# Fitting a helical minibinder to a phosphoesterase

How does a small helical protein grip a surface made largely of loops? Loops expose backbone groups that give up water reluctantly unless another hydrogen-bond partner arrives. This site mixes them with histidines, charges of both signs and nonpolar side chains, so a binder must reconcile several kinds of chemistry.

The target is a phosphoesterase from Candidatus Lokiarchaeota archaeon, possibly a single domain of it: MKTIILVIGDTHISSFKDLPKEILQKVKESNWVFHVGDYISPNIVGGFKQLKHDCFKGVYGNADPLAIRKLLPPKVLIEISDIRIGIIHPETGGPDTYLKKRVINEFRHDKVNLIAYGHSHEATIEWVDKTLLVNPGRGYIDEYSNIRSASIAIITIDKEIKAEIKEINH

The starting minibinder has 67 residues, with two helices joined by a loop: QSFEEELEEFRRRTQRAYQEADDKYKAELEATGEEDEESYQRFRRDFLKLMRKMDAAEEELLARRKQ

Every structure and binding outcome here is computed; none has been measured. Each variant carries replacements in the binder and is compared with the baseline, the best design up to that point. The starting design has no reliably predicted position on the target.

## 1. Glu8Leu

Glu8, in the binder's first helix, has no known partner yet. What happens when Glu8Leu trades its charge for a nonpolar side chain?

Computed binding stays about level. The variant also lacks a dependable pose, so there are no contacts to interpret, and the baseline stands.

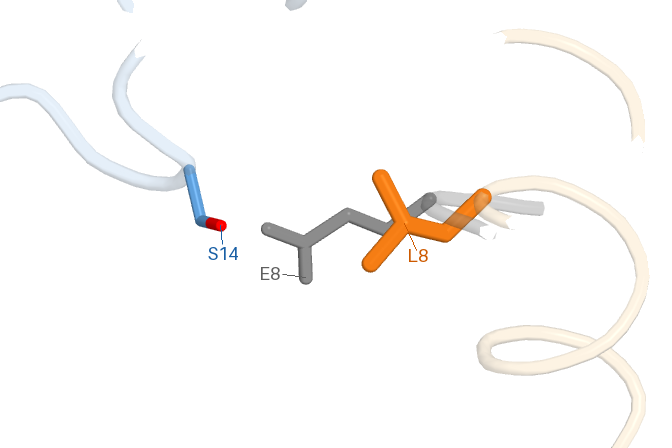
Glu8Leu near target Ser14, with the old side chain in gray, the new one in orange and the target in blue. The close-ups each come from a single predicted structure, whose polar contacts are dashed; the text counts only contacts that most of the models share.

## 2. Arg11Val/Asp22His

Neither Arg11 nor Asp22, both in the first helix, can yet be assigned contacts. How does the binder fare with Arg11Val/Asp22His?

The pair is expected to reduce affinity and is discarded. With the docking still uncertain, neither replacement can be singled out.

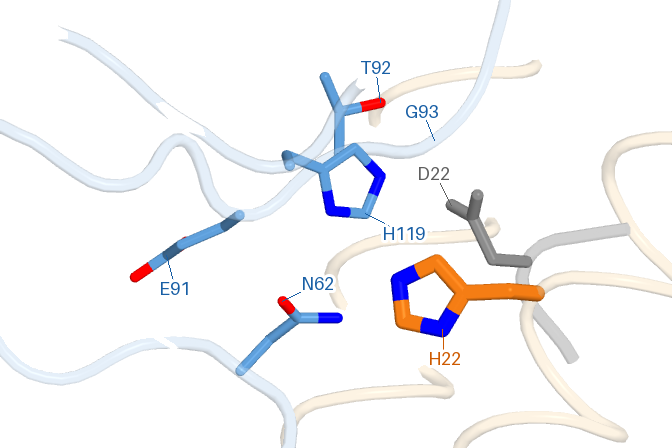
Asp22His with target Asn62, Glu91, Thr92, Gly93 and His119.

## 3. Lys26Arg

Lys26 lies late in the first helix, its partners unknown. Does Lys26Arg, which spreads the same charge over a broader group, matter?

Predicted affinity hardly moves. No trustworthy pose emerges, and lysine stays.

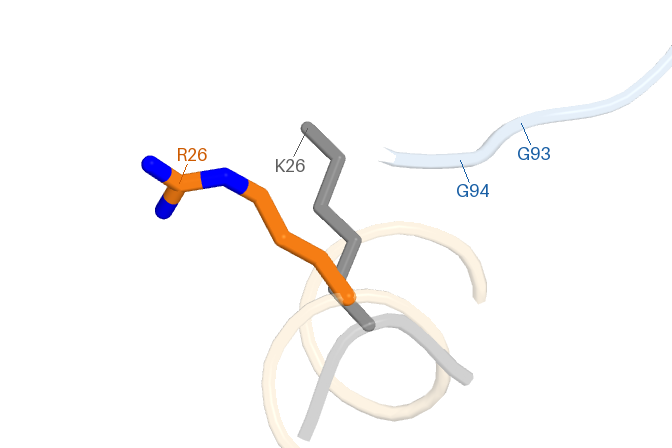
Lys26Arg beside target Gly93 and Gly94.

## 4. Glu58Tyr

Glu58, in the second helix, likewise has no established contacts. What does the aromatic ring of Glu58Tyr do?

Computed binding goes down, so glutamate remains. Without a reliable structure of either complex, the cause is unclear.

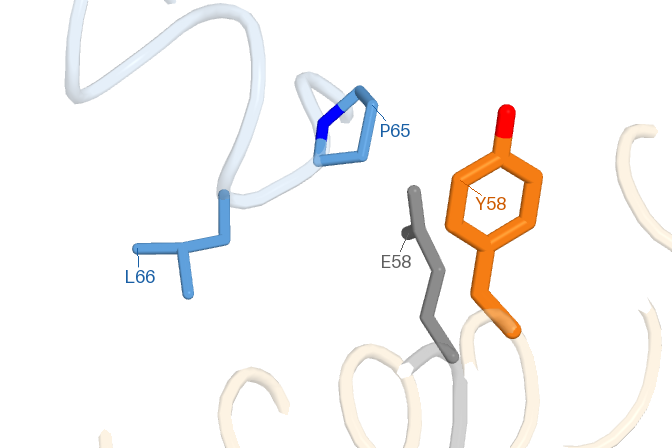
Glu58Tyr near target Pro65 and Leu66.

## 5. Met51Arg

Met51 is a flexible, nonpolar residue in the second helix, also without assigned partners. What follows when Met51Arg puts a charge there?

This replacement is expected to enhance affinity, and the variant becomes the baseline. The binder now docks in a defined way, with Arg51 lying against target Arg69. Two neighboring positive charges would ordinarily repel, so these contacts do not readily explain the gain, although flat arginine tips can stack.

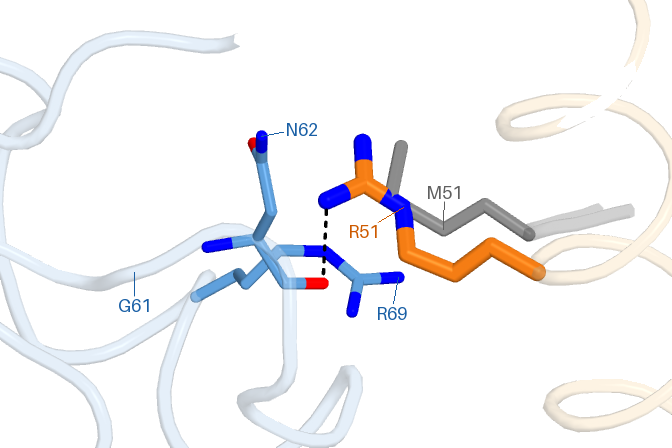
Met51Arg with target Gly61, Asn62 and Arg69.

## 6. Arg11Leu

Binder Arg11 grazes target Ile40, Pro42 and Pro65. How does this nonpolar patch respond to Arg11Leu?

Computed binding goes down sharply, and the defined pose disappears. Hydrophobicity alone seems insufficient: leucine, like the valine tried earlier, may be too short or the wrong shape. Arg11 is retained.

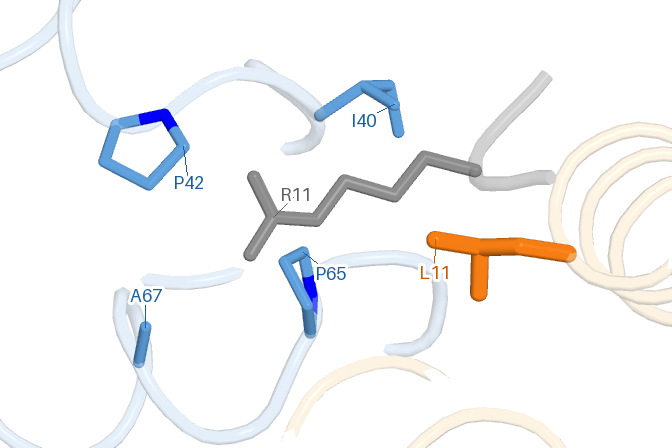
Arg11Leu, overlaid on the baseline's pose, with target Ile40, Pro42, Pro65 and Ala67.

## 7. Glu35Gln/Asp55Glu

Glu35, in the binder's loop, rests on target Tyr98 and forms a salt bridge with target Arg102. Asp55, in the second helix, pairs with target Arg69. What comes of Glu35Gln/Asp55Glu?

Expected affinity is much the same, and the baseline holds. Gln35 keeps the tyrosine contact but loses the salt bridge, while Glu55 preserves its own. Binder Gln15 also leaves target His12. The loop's salt bridge appears dispensable, unless the other replacement compensates.

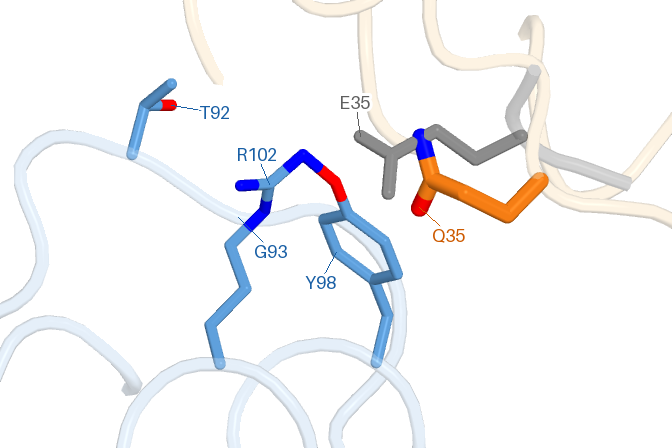
Glu35Gln with target Thr92, Gly93, Tyr98 and Arg102.

## 8. Asp22Leu

Binder Asp22 hydrogen-bonds to target His119 and the backbone of target Gly93. What happens with Asp22Leu, similar in shape but nonpolar?

Computed binding is roughly unchanged, though the binder shifts. Leu22 only brushes target residues Thr92 to Gly94, and the first helix loses contacts with target His12, Ser14 and Ala63. Meanwhile, binder Asp55 and Glu59 reach target Leu66, and Glu59 pairs with target Lys70. These gains may offset the losses. Asp22 stays.

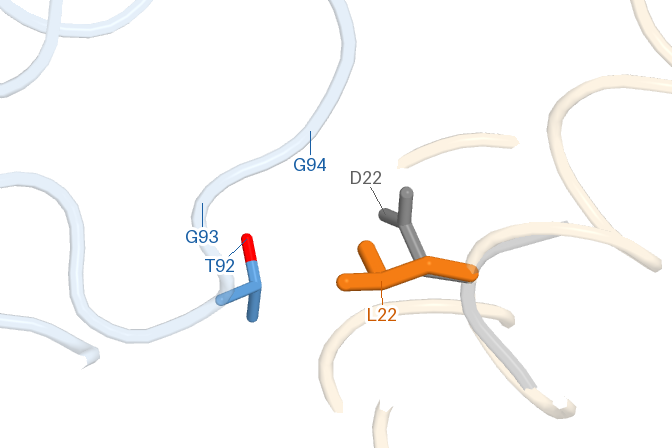
Asp22Leu beside target Thr92, Gly93 and Gly94, with the baseline binder overlaid on the variant's pose.

## 9. Arg16Gln

Arg16, in the first helix, makes no lasting contact with the target. Does removing its charge through Arg16Gln register?

Predicted affinity is essentially unaffected. Gln16 finds no steady partner either, as fits a position outside the interface, and is not kept.

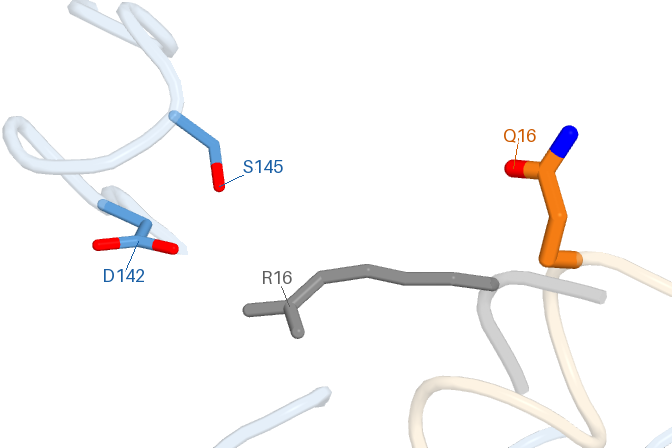
Arg16Gln with target Asp142 and Ser145.

## 10. Glu8Gly/Tyr18Phe

In the first helix, Glu8 now hydrogen-bonds to target Ser14, and Tyr18 leans on target Ala63. What is the effect of Glu8Gly/Tyr18Phe?

Computed binding holds steady, as does the baseline. Gly8 loses the serine contact, while Phe18 still meets the alanine. Neither that hydrogen bond nor the tyrosine hydroxyl seems to contribute much.

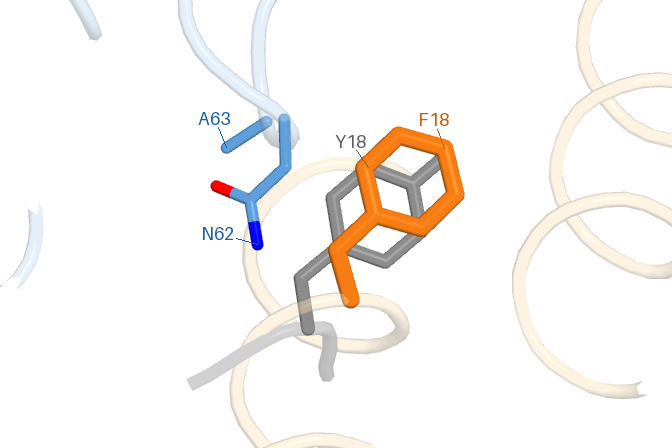
Tyr18Phe beside target Asn62 and Ala63.

## 11. Gln15Phe/Lys26Ile

Binder Gln15 sits against target His12, and binder Lys26 against target Gly94. How does Gln15Phe/Lys26Ile, making both first-helix positions nonpolar, turn out?

The pair is expected to enhance affinity, and both replacements enter the baseline. Phe15 keeps the histidine contact and extends to target Ile40 and Ala63, while Ile26 still covers the glycine. Burying more nonpolar surface is a plausible reason, but neither replacement is tested alone, so the credit cannot be divided.

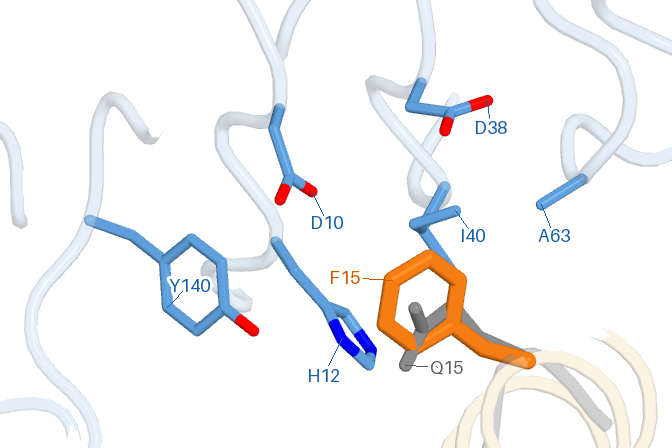
Gln15Phe among target residues including His12, Ile40 and Ala63.

## 12. Arg44Tyr/Glu58Arg

In the second helix, Arg44 forms a salt bridge with target Glu91, and Glu58 just reaches target Pro65. Where does Arg44Tyr/Glu58Arg lead?

Computed binding goes down, and both are dropped. Tyr44 lies on target Glu91 and Thr92 without the charge pairing, and Arg58 presses on the proline. Further away, binder Arg11 gains target Ile40 and Ser41, and binder Arg12 gains target Tyr144, but Phe15 loses target Ile40 and Ala63. That disturbed packing may contribute, though either replacement could cause it.

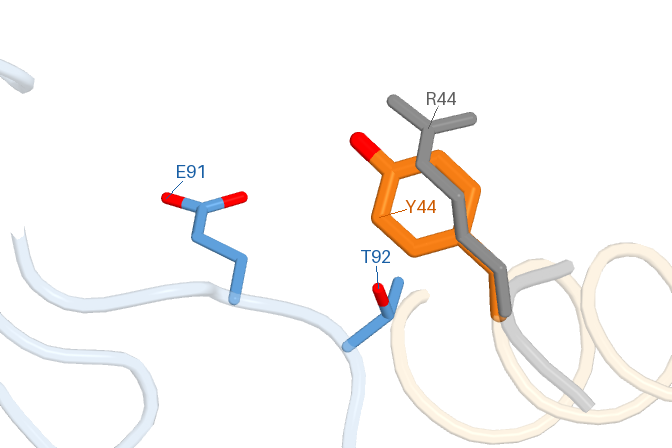
Arg44Tyr beside target Glu91 and Thr92.

## 13. Glu34Ser/Arg44Asp

Loop residue Glu34 lightly touches target Tyr98, while binder Arg44 pairs with target Glu91. What does Glu34Ser/Arg44Asp, which includes a charge reversal, bring?

Expected affinity barely changes, and neither is adopted. Ser34 remains marginal, Asp44 contacts target Thr92 in place of the glutamate, and binder Tyr25 gains target Gly93. The salt bridge thus looks optional, suggesting that its loss alone does not explain the previous variant.

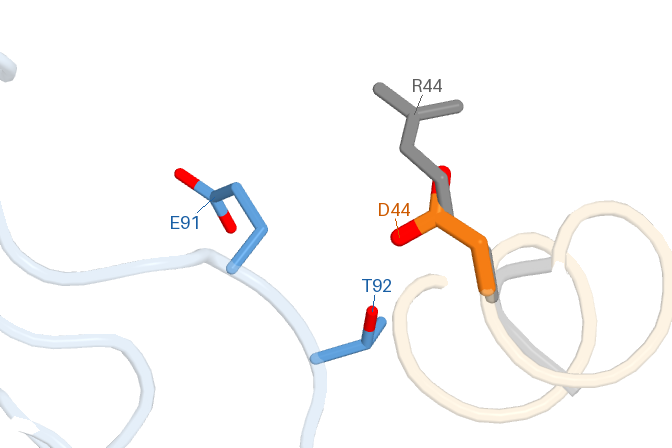
Arg44Asp with target Glu91 and Thr92.

## 14. Arg51Leu

In this baseline, binder Arg51 lies against target Arg69 and hydrogen-bonds to the backbone of target Asn62. What happens when Arg51Leu removes both the like charge and the hydrogen-bond donor?

The replacement is expected to reduce affinity, so arginine stays. Leu51 still touches the target arginine but cannot make the backbone bond. Binder Tyr40 leaves target Thr92, which binder Asp22 picks up. Since methionine also does worse here, a long side chain that donates hydrogen bonds may be worth the nearby repulsion.

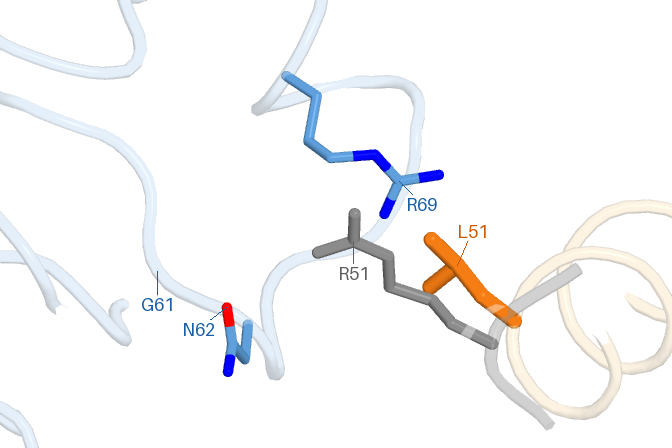
Arg51Leu with target Gly61, Asn62 and Arg69.

## 15. Arg11Tyr

Binder Arg11 now rests on target Pro42 and Pro65. How does Arg11Tyr fare against these two rings?

Computed binding goes up substantially, and this variant becomes the baseline. Tyr11 meets the same prolines. In the second helix, Asp55 gains target Leu66, and Glu58 settles on target Pro65 and bonds to the Leu66 backbone, although Tyr40 loses target Arg102.

Aromatic faces pack well against proline. Tyrosine and arginine also share a long reach and a flat surface that leucine and valine lack, which may explain the pattern at this position.

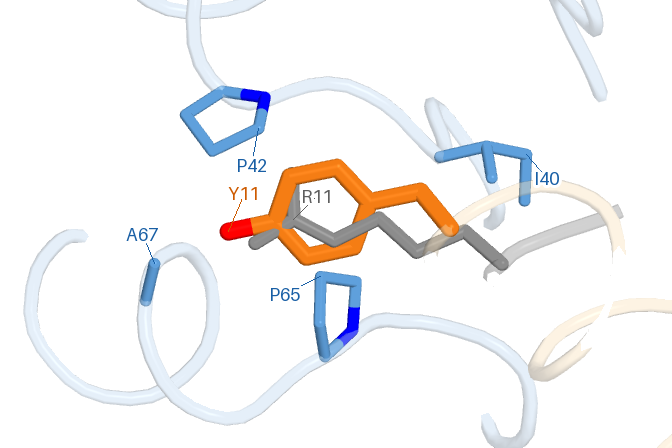
Arg11Tyr with target Ile40, Pro42, Pro65 and Ala67.

## 16. Phe47Asn

Phe47, in the second helix, lies against target Asn62. What does the smaller, polar side chain of Phe47Asn do?

Predicted affinity remains about where it was, and Phe47 is kept. Asn47 only skims the target asparagine. Binder Glu35 and Tyr40 gain contacts with target Tyr98 and Arg102, respectively, while binder Gly33 loses its backbone bond to that tyrosine. The phenyl ring seems to add little that cannot be made up elsewhere.

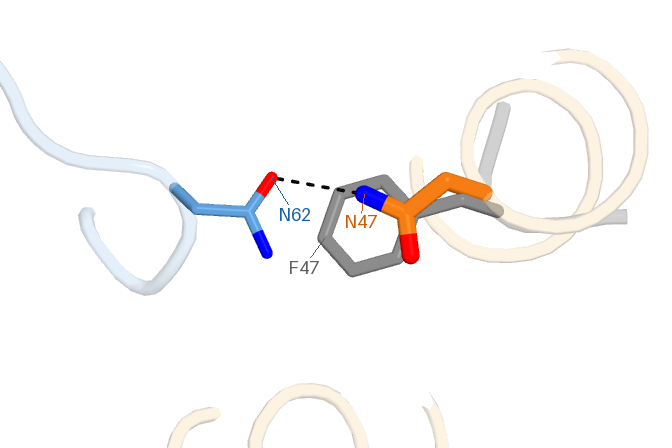
Phe47Asn beside target Asn62.

## 17. Asp22Trp

Binder Asp22 now hydrogen-bonds to target Thr92, His119 and the Gly93 backbone. How does this spot take the large ring of Asp22Trp?

Computed binding goes down, and the baseline is unchanged. Trp22 touches the same residues without the hydrogen bonds, while binder Tyr25 and Ile26 lose their hold on target residues Thr92 to Gly94. Because leucine is tolerated in an earlier baseline, lost bonds may be only part of the reason; the bulk probably pushes neighbors away.

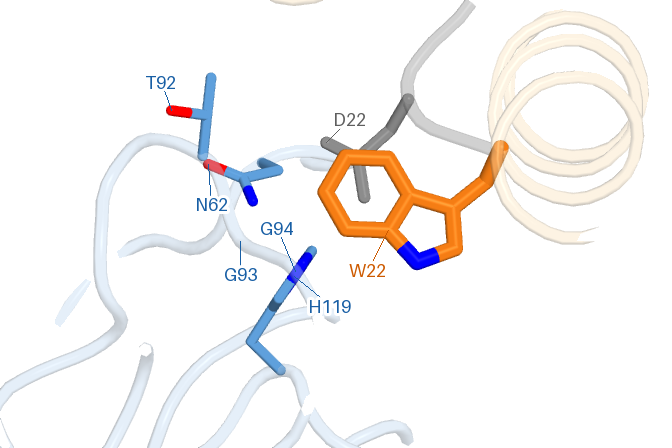
Asp22Trp with target Asn62, Thr92, Gly93, Gly94 and His119.

## 18. Asp22Thr/Glu58Met

Binder Asp22 makes those same bonds, while binder Glu58 lies on target Pro65 and Leu66 and bonds to the backbone of target Leu66 and Ala67. What results from Asp22Thr/Glu58Met?

Together they are expected to reduce affinity greatly, and both are rejected. Thr22 scarcely reaches target Gly93 and His119, Met58 has no stable partner, and binder Asp55 and Glu59 leave target Leu66. New contacts from binder Tyr11 to target Ile40 and binder Glu35 to target Tyr98 fall short of compensating. Releasing polar anchors on both helices is a likely cause, with each one's share unknown.

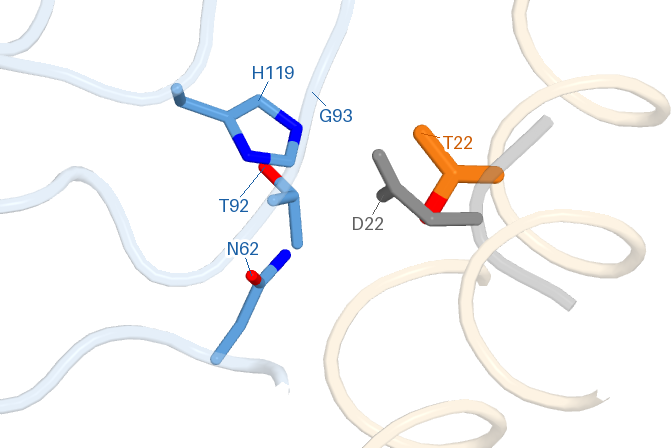
Asp22Thr with target Asn62, Thr92, Gly93 and His119.

## 19. Glu34Gly

Binder Glu34 hydrogen-bonds through its backbone to target Tyr98. What changes when Glu34Gly makes the loop more flexible?

Computed binding shows little difference, so glutamate stays. The backbone bonds from binder positions 33 and 34 give way to one from Glu35. Binder Tyr40 gains target Arg102, while binder Tyr25 and Ile26 lose target Thr92 and Gly93, respectively. The loop appears to have several comparable ways of meeting the tyrosine.

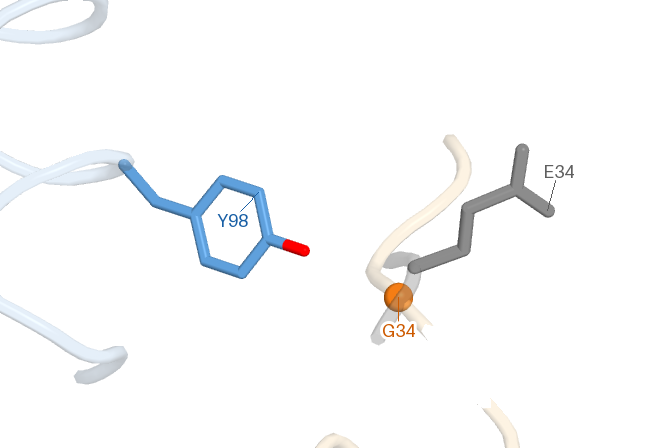
Glu34Gly beside target Tyr98.

## What the predictions favor

The best design is variant 15, carrying Arg11Tyr/Gln15Phe/Lys26Ile/Met51Arg. It has a confidently modelled interface and is expected to bind far more strongly than the starting design.

Its sequence is: QSFEEELEEFYRRTFRAYQEADDKYIAELEATGEEDEESYQRFRRDFLKLRRKMDAAEEELLARRKQ

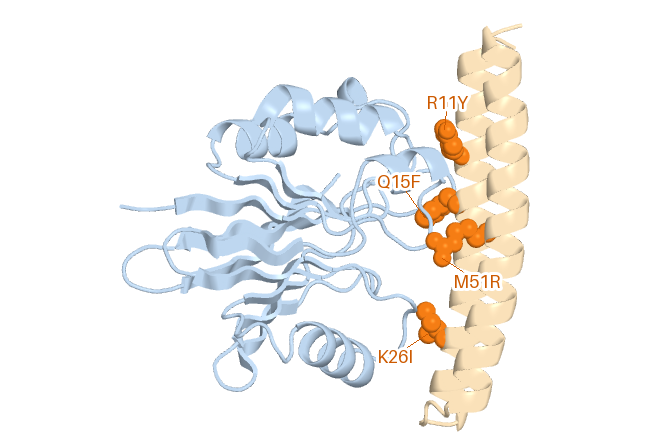
The final complex, with the target in pale blue, the binder in pale orange and side chains that differ from the start as orange spheres.

On the binder's first helix, the predictions favor tyrosine at 11, against target Pro42 and Pro65. They also favor, as a pair, phenylalanine at 15, over target His12, Ile40 and Ala63, and isoleucine at 26, over target Gly93 and Gly94. Aspartate at 22 supplies compact hydrogen bonding to target Thr92, Gly93 and His119, and nothing tried there improves on it.

On the second helix, they favor arginine at 51 despite neighboring target Arg69, and an acid at 55 to pair with that residue. Glutamate at 58 suits the exposed backbone of target Leu66 and Ala67. Every variant replacing it lowers computed binding, though only the tyrosine is tested alone.

Binder positions 8, 16, 18, 34, 35, 44 and 47 look more forgiving. The choices to avoid are a shorter, branched aliphatic residue at 11, a bulky ring at 22, a nonpolar residue at 51, and giving up the acids at 22 and 58 together.